A binder to this site on the Rrf2 family transcriptional regulator from Candidatus Marinimicrobia had to deal with mixed chemistry: nonpolar side chains on exposed strands, bordered by glycine-containing loops and residues of both charges.

Target sequence: MIQVTKAGEYGLRALAYLVNQGPGVKVSIAEISQARQIPEPYLRKLLKPLIQKGILVSIRGVAGGVMVGRPLEEITFLEVIEALEGPINLNTCLVHNETCQFIGDCGMHPVWIEAQEAMFKILGGKTLNALLDPH

Starting design, a 67-residue minibinder of three helices: SRRRARRALVRRYRALLRASEGMSLPEYRALYRRFRRDAAPFLDDDDEELGELAFRFVRGYHARAAQ

Predicted complex (target, then binder):
């Protein structure tokens, strides 16, 4: 199935809330949990890879609060989605070339490559500025 | 030795952050990237001083980017 998982969806909701509190603003896990209706244990799990990648920073782990870790224009959607979802591939032949004995002769393999590159270009060209509310 | 190394890192980067007034955005970004690289082994320690230092670094980064 080609869709963002629950982790990706909730991670982006949490991040959008945090982004709109302002750069340099520390926000508690409890506040994000309440505002976005994400159970705290799950929210802590979502935020961990974002902290590890430097998209967020935290004090005393996620219990002390989190803040956006770089300027919004320096954080791409692709970077966030890959932190939340792991490596993204549109078809298994793009992960394991050896799983298809017809690789190289397959007319569909180049189509999957082109589609994936187009998706990465769009997501890599959009930054977290897009999450800011108008005004 | 791990705790001692972390405290030495915090002291060093506090001093570098105090000396960062007047840095351009590219210079500050480079300093922050060094900090993140050097701090990475200690991220799981949940250390309050390291976290507060990280917040100060990030706030300075945001302030310069806003200009």
């Amino acid at each position: 199935m080609i869709q963002v998982t629950k982790a990706g969806e909730y991670g982006l909701r949490a991040l959008a809330y945090l982004v709109n509190q302002g750069p340099g603003v520390k926000v508690s896990i409890a506040e994000i949990s309440q505002a976005r209706q994400i159970p705290e244990p799950y929210l802590r799990k979502l935020l961990k890879p974002l902290i590890q990648k430097g998209i967020l920073v935290s004090i005393r782990g996620v219990a002390g609060g989190v803040m956006v870790g770089r300027p919004l224009e320096e954080i791409t959607f692709l970077e966030v989605i890959e932190a939340l979802e792991g490596p993204i591939n549109l078809n298994t032949c793009l992960v394991h070339n050896e799983t298809c004995q017809f690789i190289g002769d397959c007319g569909m393999h180049p189509v999957w490559i082109e589609a994936q590159e187009a998706m990465f270009k769009i997501l890599g060209g959009k930054t977290l500025n897009a999450l800011l509310d108008p005004h | 030795s791990r705790r001692r190394a972390r405290r030495a890192l915090v002291r060093r980067y506090r001093a570098l952050l105090r000396a960062s007034e007047g840095m351009s955005l590219p210079e500050y970004r480079a300093l922050y990237r060094r900090f993140r690289r050097d701090a990475a082994p200690f991220l799981d320690d949940d250390d309050e001083e390291l976290g507060e230092l990280a917040f100060r670094f990030v706030r300075g980064y945001h302030a310069r980017a806003a200009q």

All structures and binding effects described here were computed, and none was measured. Target residues are identified as such, and all others belong to the binder. Each variant was compared with the parent, the best design up to that point.

The first variant was L43E/D44T/F55I. Loop residues Leu43 and Asp44 had no steady contacts, while Phe55 in helix 3 covered target Lys26, Val57, Ser58, Ile59 and Met67. The combination was predicted to be strongly deleterious, and no reliable binding pose emerged. Shrinking the ring may have left too little contact in this background, though that mutation was not isolated.

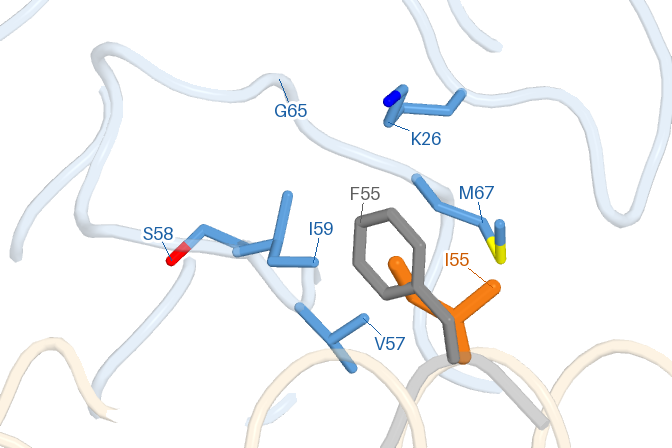
F55I overlaid on the parent's pose near target Val57, Ile59 and Met67, with the old side chain gray, the new one orange and target residues blue. Here and below, any dashes link polar atoms that lie close in one sampled model; the text counts only contacts that most of the models share.

In D46N/E48D/H62R, loop residue Asp46 had rested on target Arg60. In helix 3, Glu48 had grazed target Ile59 and Arg60, and His62 had lain against target Pro23, Val68 and Arg70, hydrogen-bonding to the valine's backbone. This variant was predicted to be highly deleterious. Its placement was uncertain, perhaps because the longer arginine could not reproduce histidine's bonding geometry.

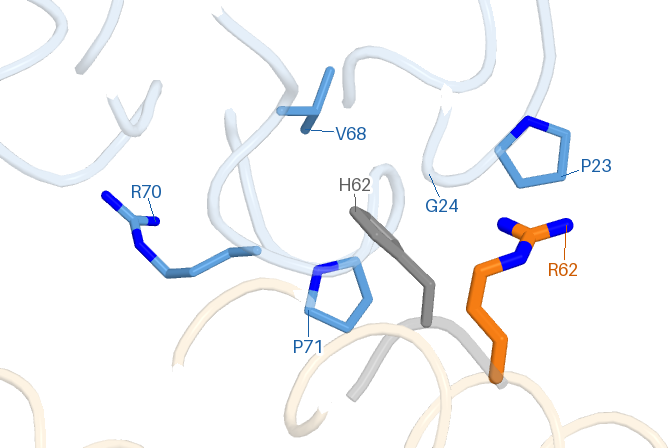
H62R beside target Pro23, Val68 and Arg70.

Y13F/D44T/A54L changed residues in helix 1, a loop and helix 3, none in steady contact with the target. It was predicted to be beneficial and became the parent. Only Leu54 gained a contact, against target Val57, suggesting that its longer side chain buried nonpolar surface beyond alanine's reach.

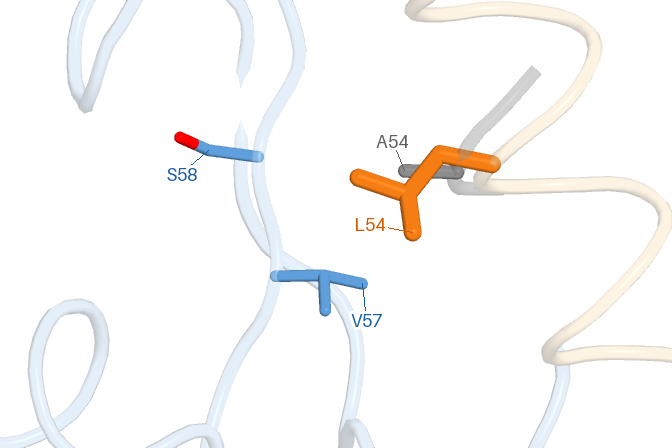
A54L beside target Val57 and Ser58.

E48D/G51D/R59Q altered helix 3, where Glu48 had no stable partner, Gly51 brushed target Ile59, and Arg59 touched target Met67 and bonded to the backbone of target Gly24. The effect was predicted to be strongly deleterious. Gln59 kept the bond but lost the methionine contact, Asp51 only skimmed target Ile59 and Arg60, and Phe55 came off target Val57 and Ser58. A carboxylate beside the nonpolar patch may have disturbed packing.

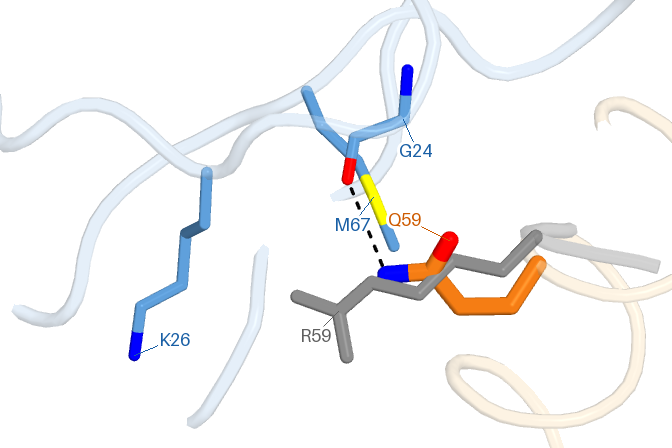
R59Q with target Gly24, Lys26 and Met67.

R29Y/Y61K replaced both partners of target Glu74. Arg29 in helix 2 had formed a salt bridge to it, while Tyr61 in helix 3 had hydrogen-bonded to it and leaned on target Arg70 and Pro71. The pair was predicted to be severely deleterious, leaving no dependable pose. Lysine probably could not replace the ring's packing, nor tyrosine the arginine's charge.

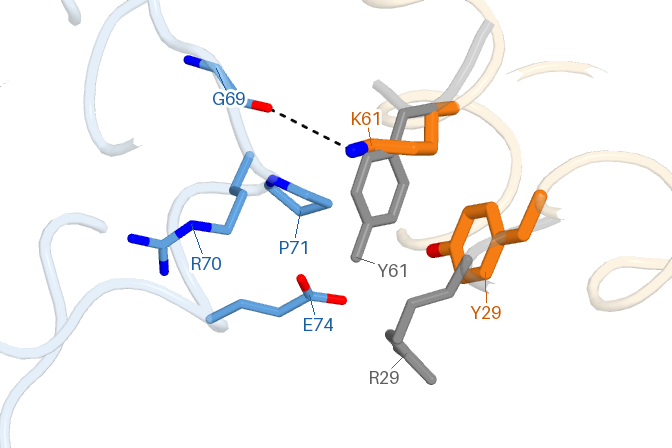
R29Y/Y61K with target Arg70, Pro71 and Glu74.

Next came E52I/L54M/V58M, all in helix 3. Glu52 had grazed target Ile59, Leu54 had met target Val57, and Val58 had sat against target Val57, Met67 and Gly69. The set was predicted to be strongly deleterious, and the complex could not be modelled confidently. Long, flexible methionines may have fitted the strand surface less well than the branched residues.

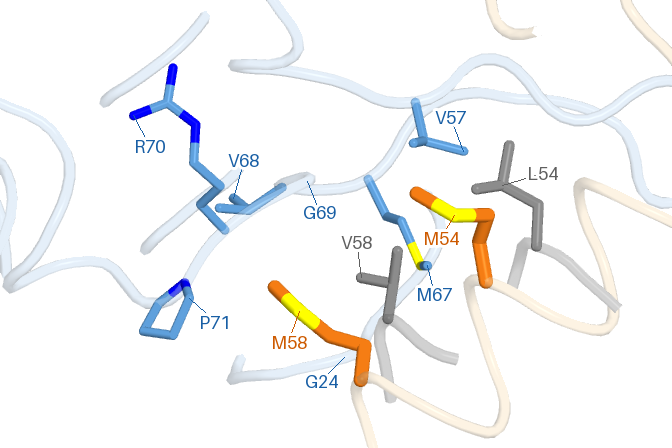
L54M/V58M near target Val57, Met67 and Gly69.

M23E/L54A changed Met23, a loop residue without steady contacts, and trimmed the leucine lying on target Val57. It was predicted to be deleterious. Glu23 found no partner and Ala54 scarcely reached that valine, which supported a packing role for Leu54 without excluding an effect of M23E.

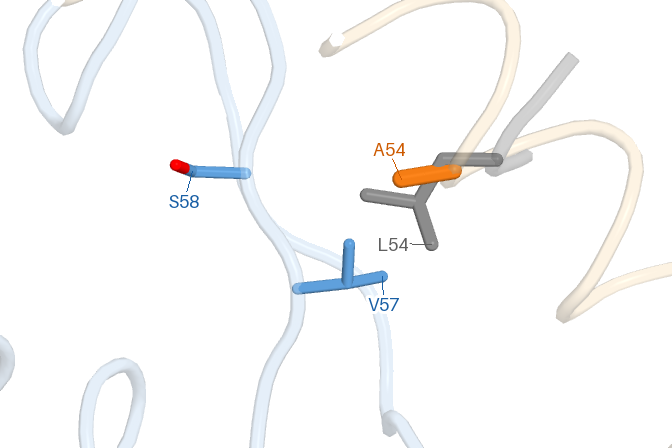
L54A beside target Val57 and Ser58.

Before R29I/Y32M/E48T, Arg29 paired with target Glu74, Tyr32 in helix 2 lightly touched target Val57 and Gly69, and Glu48 had no lasting contact. These mutations were predicted to be highly deleterious, with no trustworthy pose. Loss of the salt bridge was a plausible cause, shared with R29Y/Y61K.

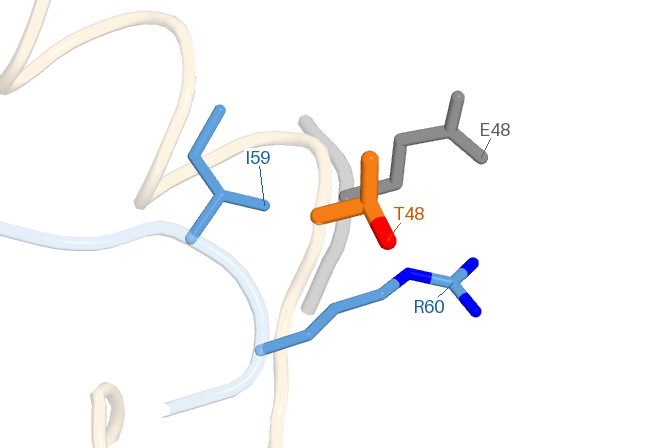
E48T overlaid on the parent's pose near target Ile59 and Arg60.

E48S/F55M/A65M spanned helix 3, from the unengaged Glu48 through Phe55 on the target's strands to Ala65 on target Pro71. It was predicted to be strongly deleterious, and the binder had no well-defined position. Methionine may have been too flexible at 55 or too large at 65.

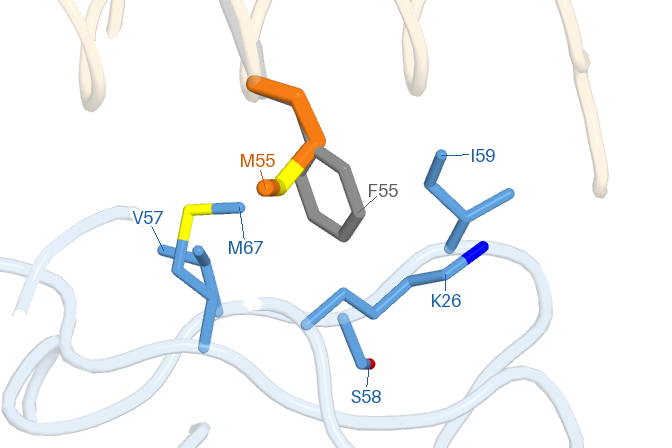
F55M overlaid on the parent's pose near target Lys26, Ile59 and Met67.

L43E/G51S/F55I changed the noncontacting Leu43, Gly51 at the edge of target Ile59, and Phe55 across the strand patch. Predicted to be beneficial, it became the parent. Ser51 hydrogen-bonded to the backbone of target Arg60, which Glu43 also brushed, and Ile55 retained target Lys26, Ile59 and Met67. Tyr32 gained a bond to the backbone of target Gly69 and Arg36 reached target Val57, while Asp46, Val58 and Arg59 gave up some packing. L43E and F55I had also appeared in the first variant, so their acceptance apparently depended on context, most plausibly Ser51 or Leu54.

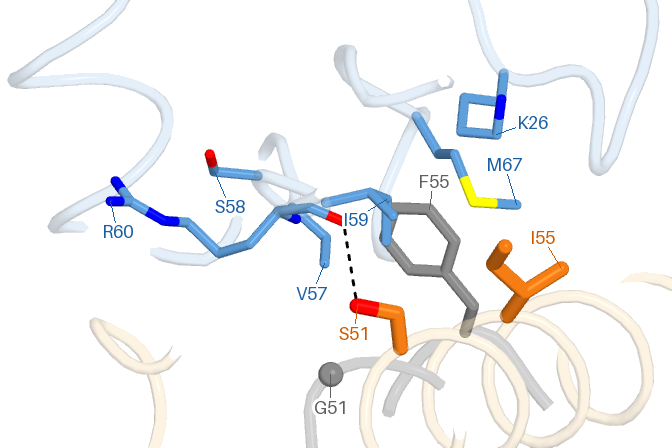
G51S/F55I with target Lys26, Ile59, Arg60 and Met67.

E43W/D46N removed two loop acids: Glu43, just touching target Arg60, and Asp46, bonded to the backbone of target Gly61. The change was predicted to be severely deleterious. Both new residues merely grazed target Arg60, and the hydrogen bonds from positions 46 and 51 disappeared. Negative charge may have helped hold this region near the arginine.

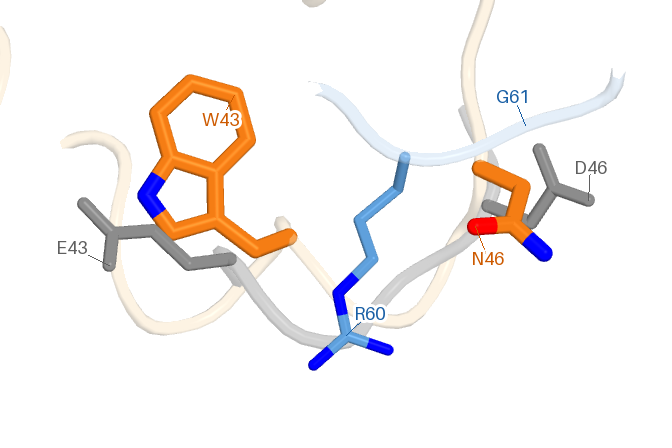
E43W/D46N beside target Arg60 and Gly61.

In R36I/L54Q/V58L, Arg36 of helix 2 had contacted target Val57, Leu54 target Val57 and Ile59, and Val58 target Met67. The variant was predicted to be strongly deleterious and gave no reliable complex. A polar amide on the nonpolar patch, or extra bulk at 58, could have been responsible.

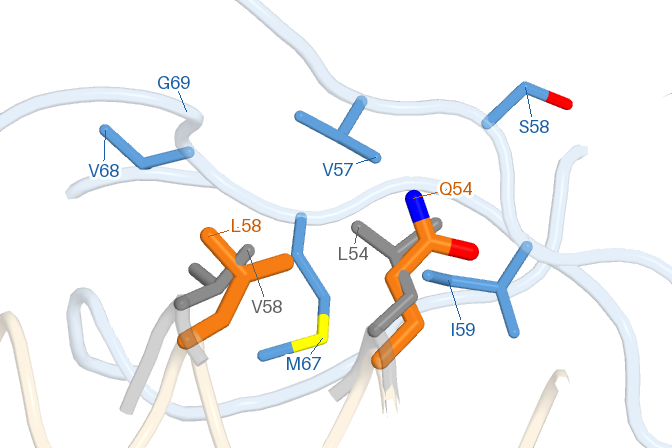
L54Q/V58L near target Val57, Ile59 and Met67.

R36M/G60A replaced the arginine on target Val57 and a helix 3 glycine with no steady contact. This pair was predicted to be beneficial and was carried forward. The contacts did not explain the gain: Met36 only brushed target Val57, Leu54 lost its packing there, and Ala60 found no partner. Alanine may instead have stabilized the helix.

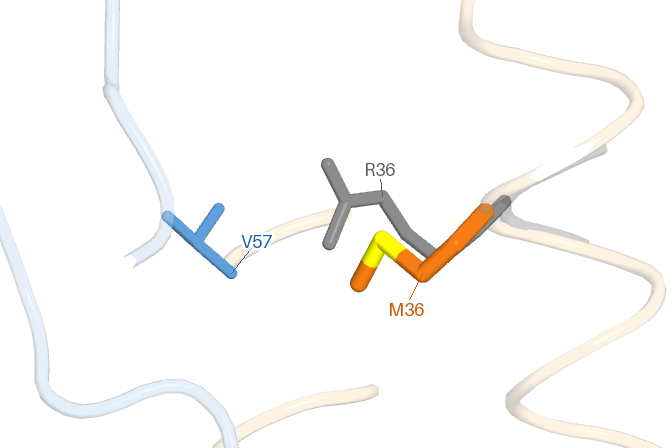
R36M beside target Val57.

Y32E/E43A/L54N involved Tyr32, bonded to the backbone of target Gly69; Glu43, whose own backbone now bonded to target Arg60; and Leu54, on target Ile59. Together they were predicted to be highly deleterious, with the pose left unresolved. Losing tyrosine's bond or leucine's nonpolar cover offered likely explanations.

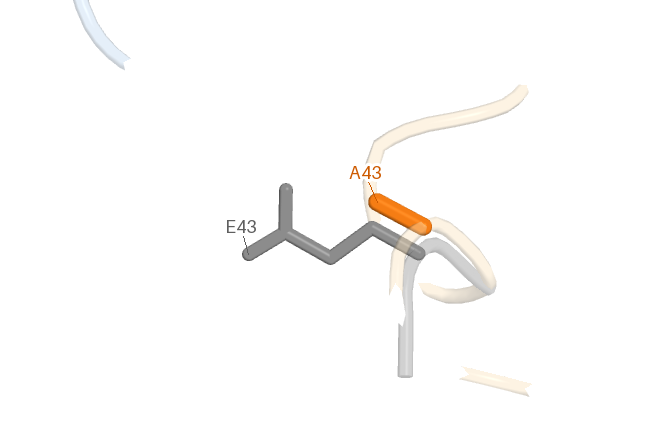
E43A overlaid on the parent's pose, with no target residue near enough to draw.

For D45A/V58W/H62L, the original contacts were loop residue Asp45 lightly on target Arg60, Val58 on target Val57 and Met67, and His62 on target Pro23 and Val68. The outcome was predicted to be strongly deleterious, without a credible pose. Tryptophan probably crowded the interface, and leucine's side chain could not supply histidine's hydrogen bond.

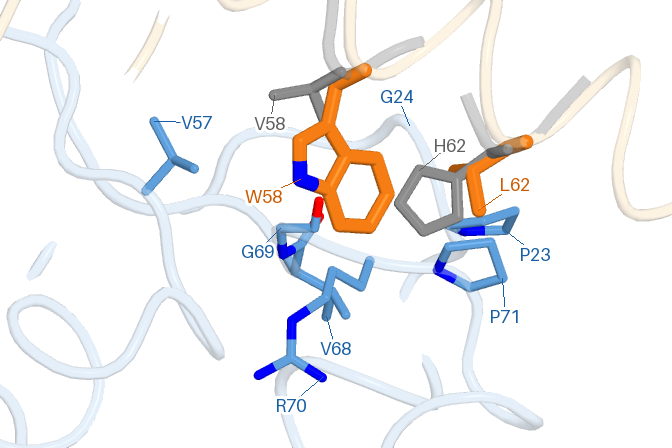
V58W/H62L overlaid on the parent's pose near target Pro23, Val57 and Val68.

D46M/L54N/I55T changed Asp46, which skimmed target Arg60 and Gly61, and the Leu54 and Ile55 pair, which together covered target Lys26, Ile59 and Met67. It was predicted to be severely deleterious. No clear binding mode remained, possibly because shorter, polar side chains shielded the patch poorly.

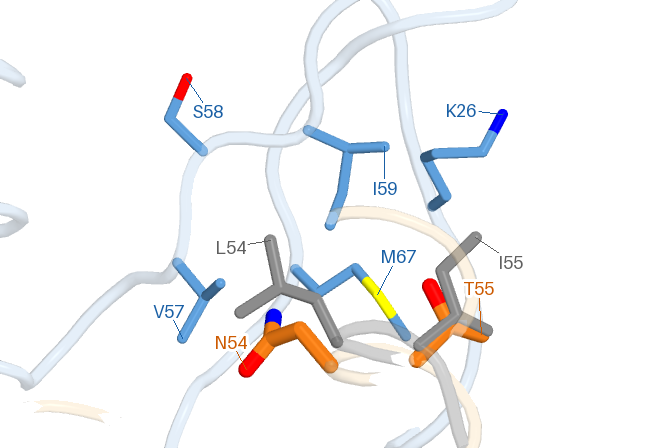
L54N/I55T overlaid on the parent's pose near target Lys26, Ile59 and Met67.

In M36L/V58E/R59E, Met36 had grazed target Val57, Val58 had pressed against target Val57 and Met67, and Arg59 had bonded to the backbone of target Gly24. The mutations were predicted to be highly deleterious, and placement was unreliable. Burying a charge at 58 was probably costly, and a carboxylate at 59 could not donate the hydrogen bond.

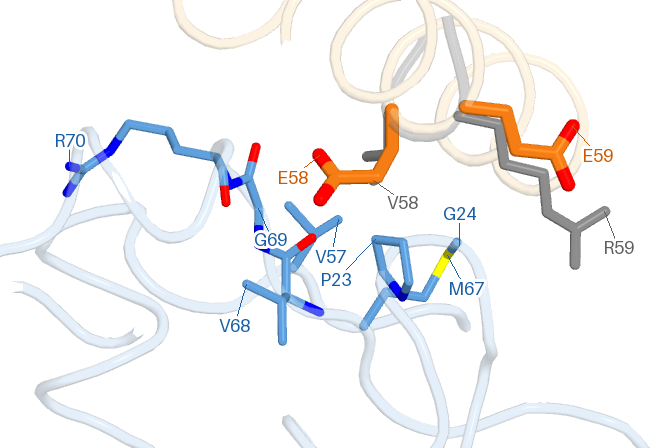
V58E/R59E overlaid on the parent's pose near target Gly24, Val57 and Met67.

D46A/I55L replaced Asp46, at the fringe of target Arg60 and Gly61, and Ile55, on target Lys26, Ile59 and Met67. This was predicted to be strongly deleterious. Leu55 kept only target Met67, although Ala46, Leu54 and Val58 gained packing on target Arg60, Val57 and Gly69, respectively. Different branching at 55, or the lost loop charge, may have outweighed those gains.

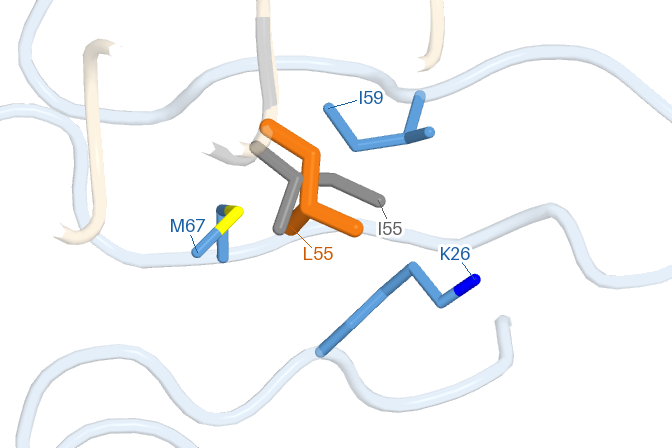
I55L with target Lys26, Ile59 and Met67.

The best design overall was the one reached with R36M/G60A. It carried Y13F/R36M/L43E/D44T/G51S/A54L/F55I/G60A, a set predicted to be strongly beneficial relative to the start, and its interface was modelled with confidence.

Final sequence: SRRRARRALVRRFRALLRASEGMSLPEYRALYRRFMRDAAPFETDDDEELSELLIRFVRAYHARAAQ

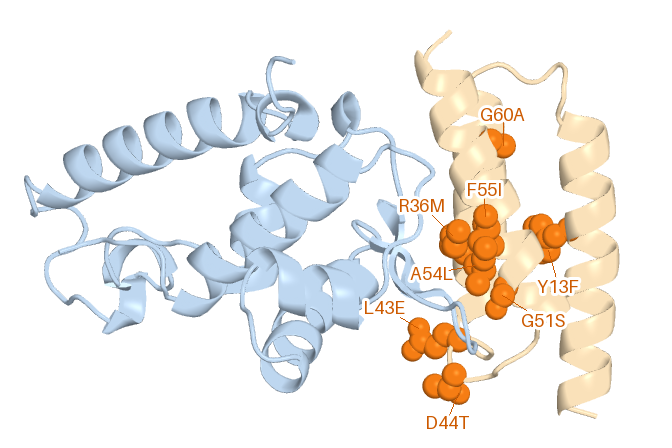
The final complex, with the target pale blue, the binder pale orange and side chains that differ from the start as orange spheres.

The predictions favored a branched, nonpolar center on helix 3, with Leu54, Ile55 and Val58 covering target Val57, Ile59 and Met67. Phenylalanine also served at 55, where isoleucine was accepted only in designs with Ser51 and Leu54. Around this center they favored side chains that hydrogen-bonded to the target's backbone: Ser51 to target Arg60, Arg59 to target Gly24, His62 to target Val68 and Tyr32 to target Gly69. At one end, Arg29 and Tyr61 engaged target Glu74 and the small Ala65 met target Pro71. At the other, an acidic loop lay near target Arg60.

The predictions disfavored variants with polar residues at 54 or 55, larger or charged residues at 58, fewer loop acids, or replacements for Arg29, Arg59, Tyr61 or His62. Even nonpolar swaps in the center often fared poorly, suggesting that shape mattered alongside hydrophobicity. Because every variant combined mutations, these preferences at single positions remained inferences.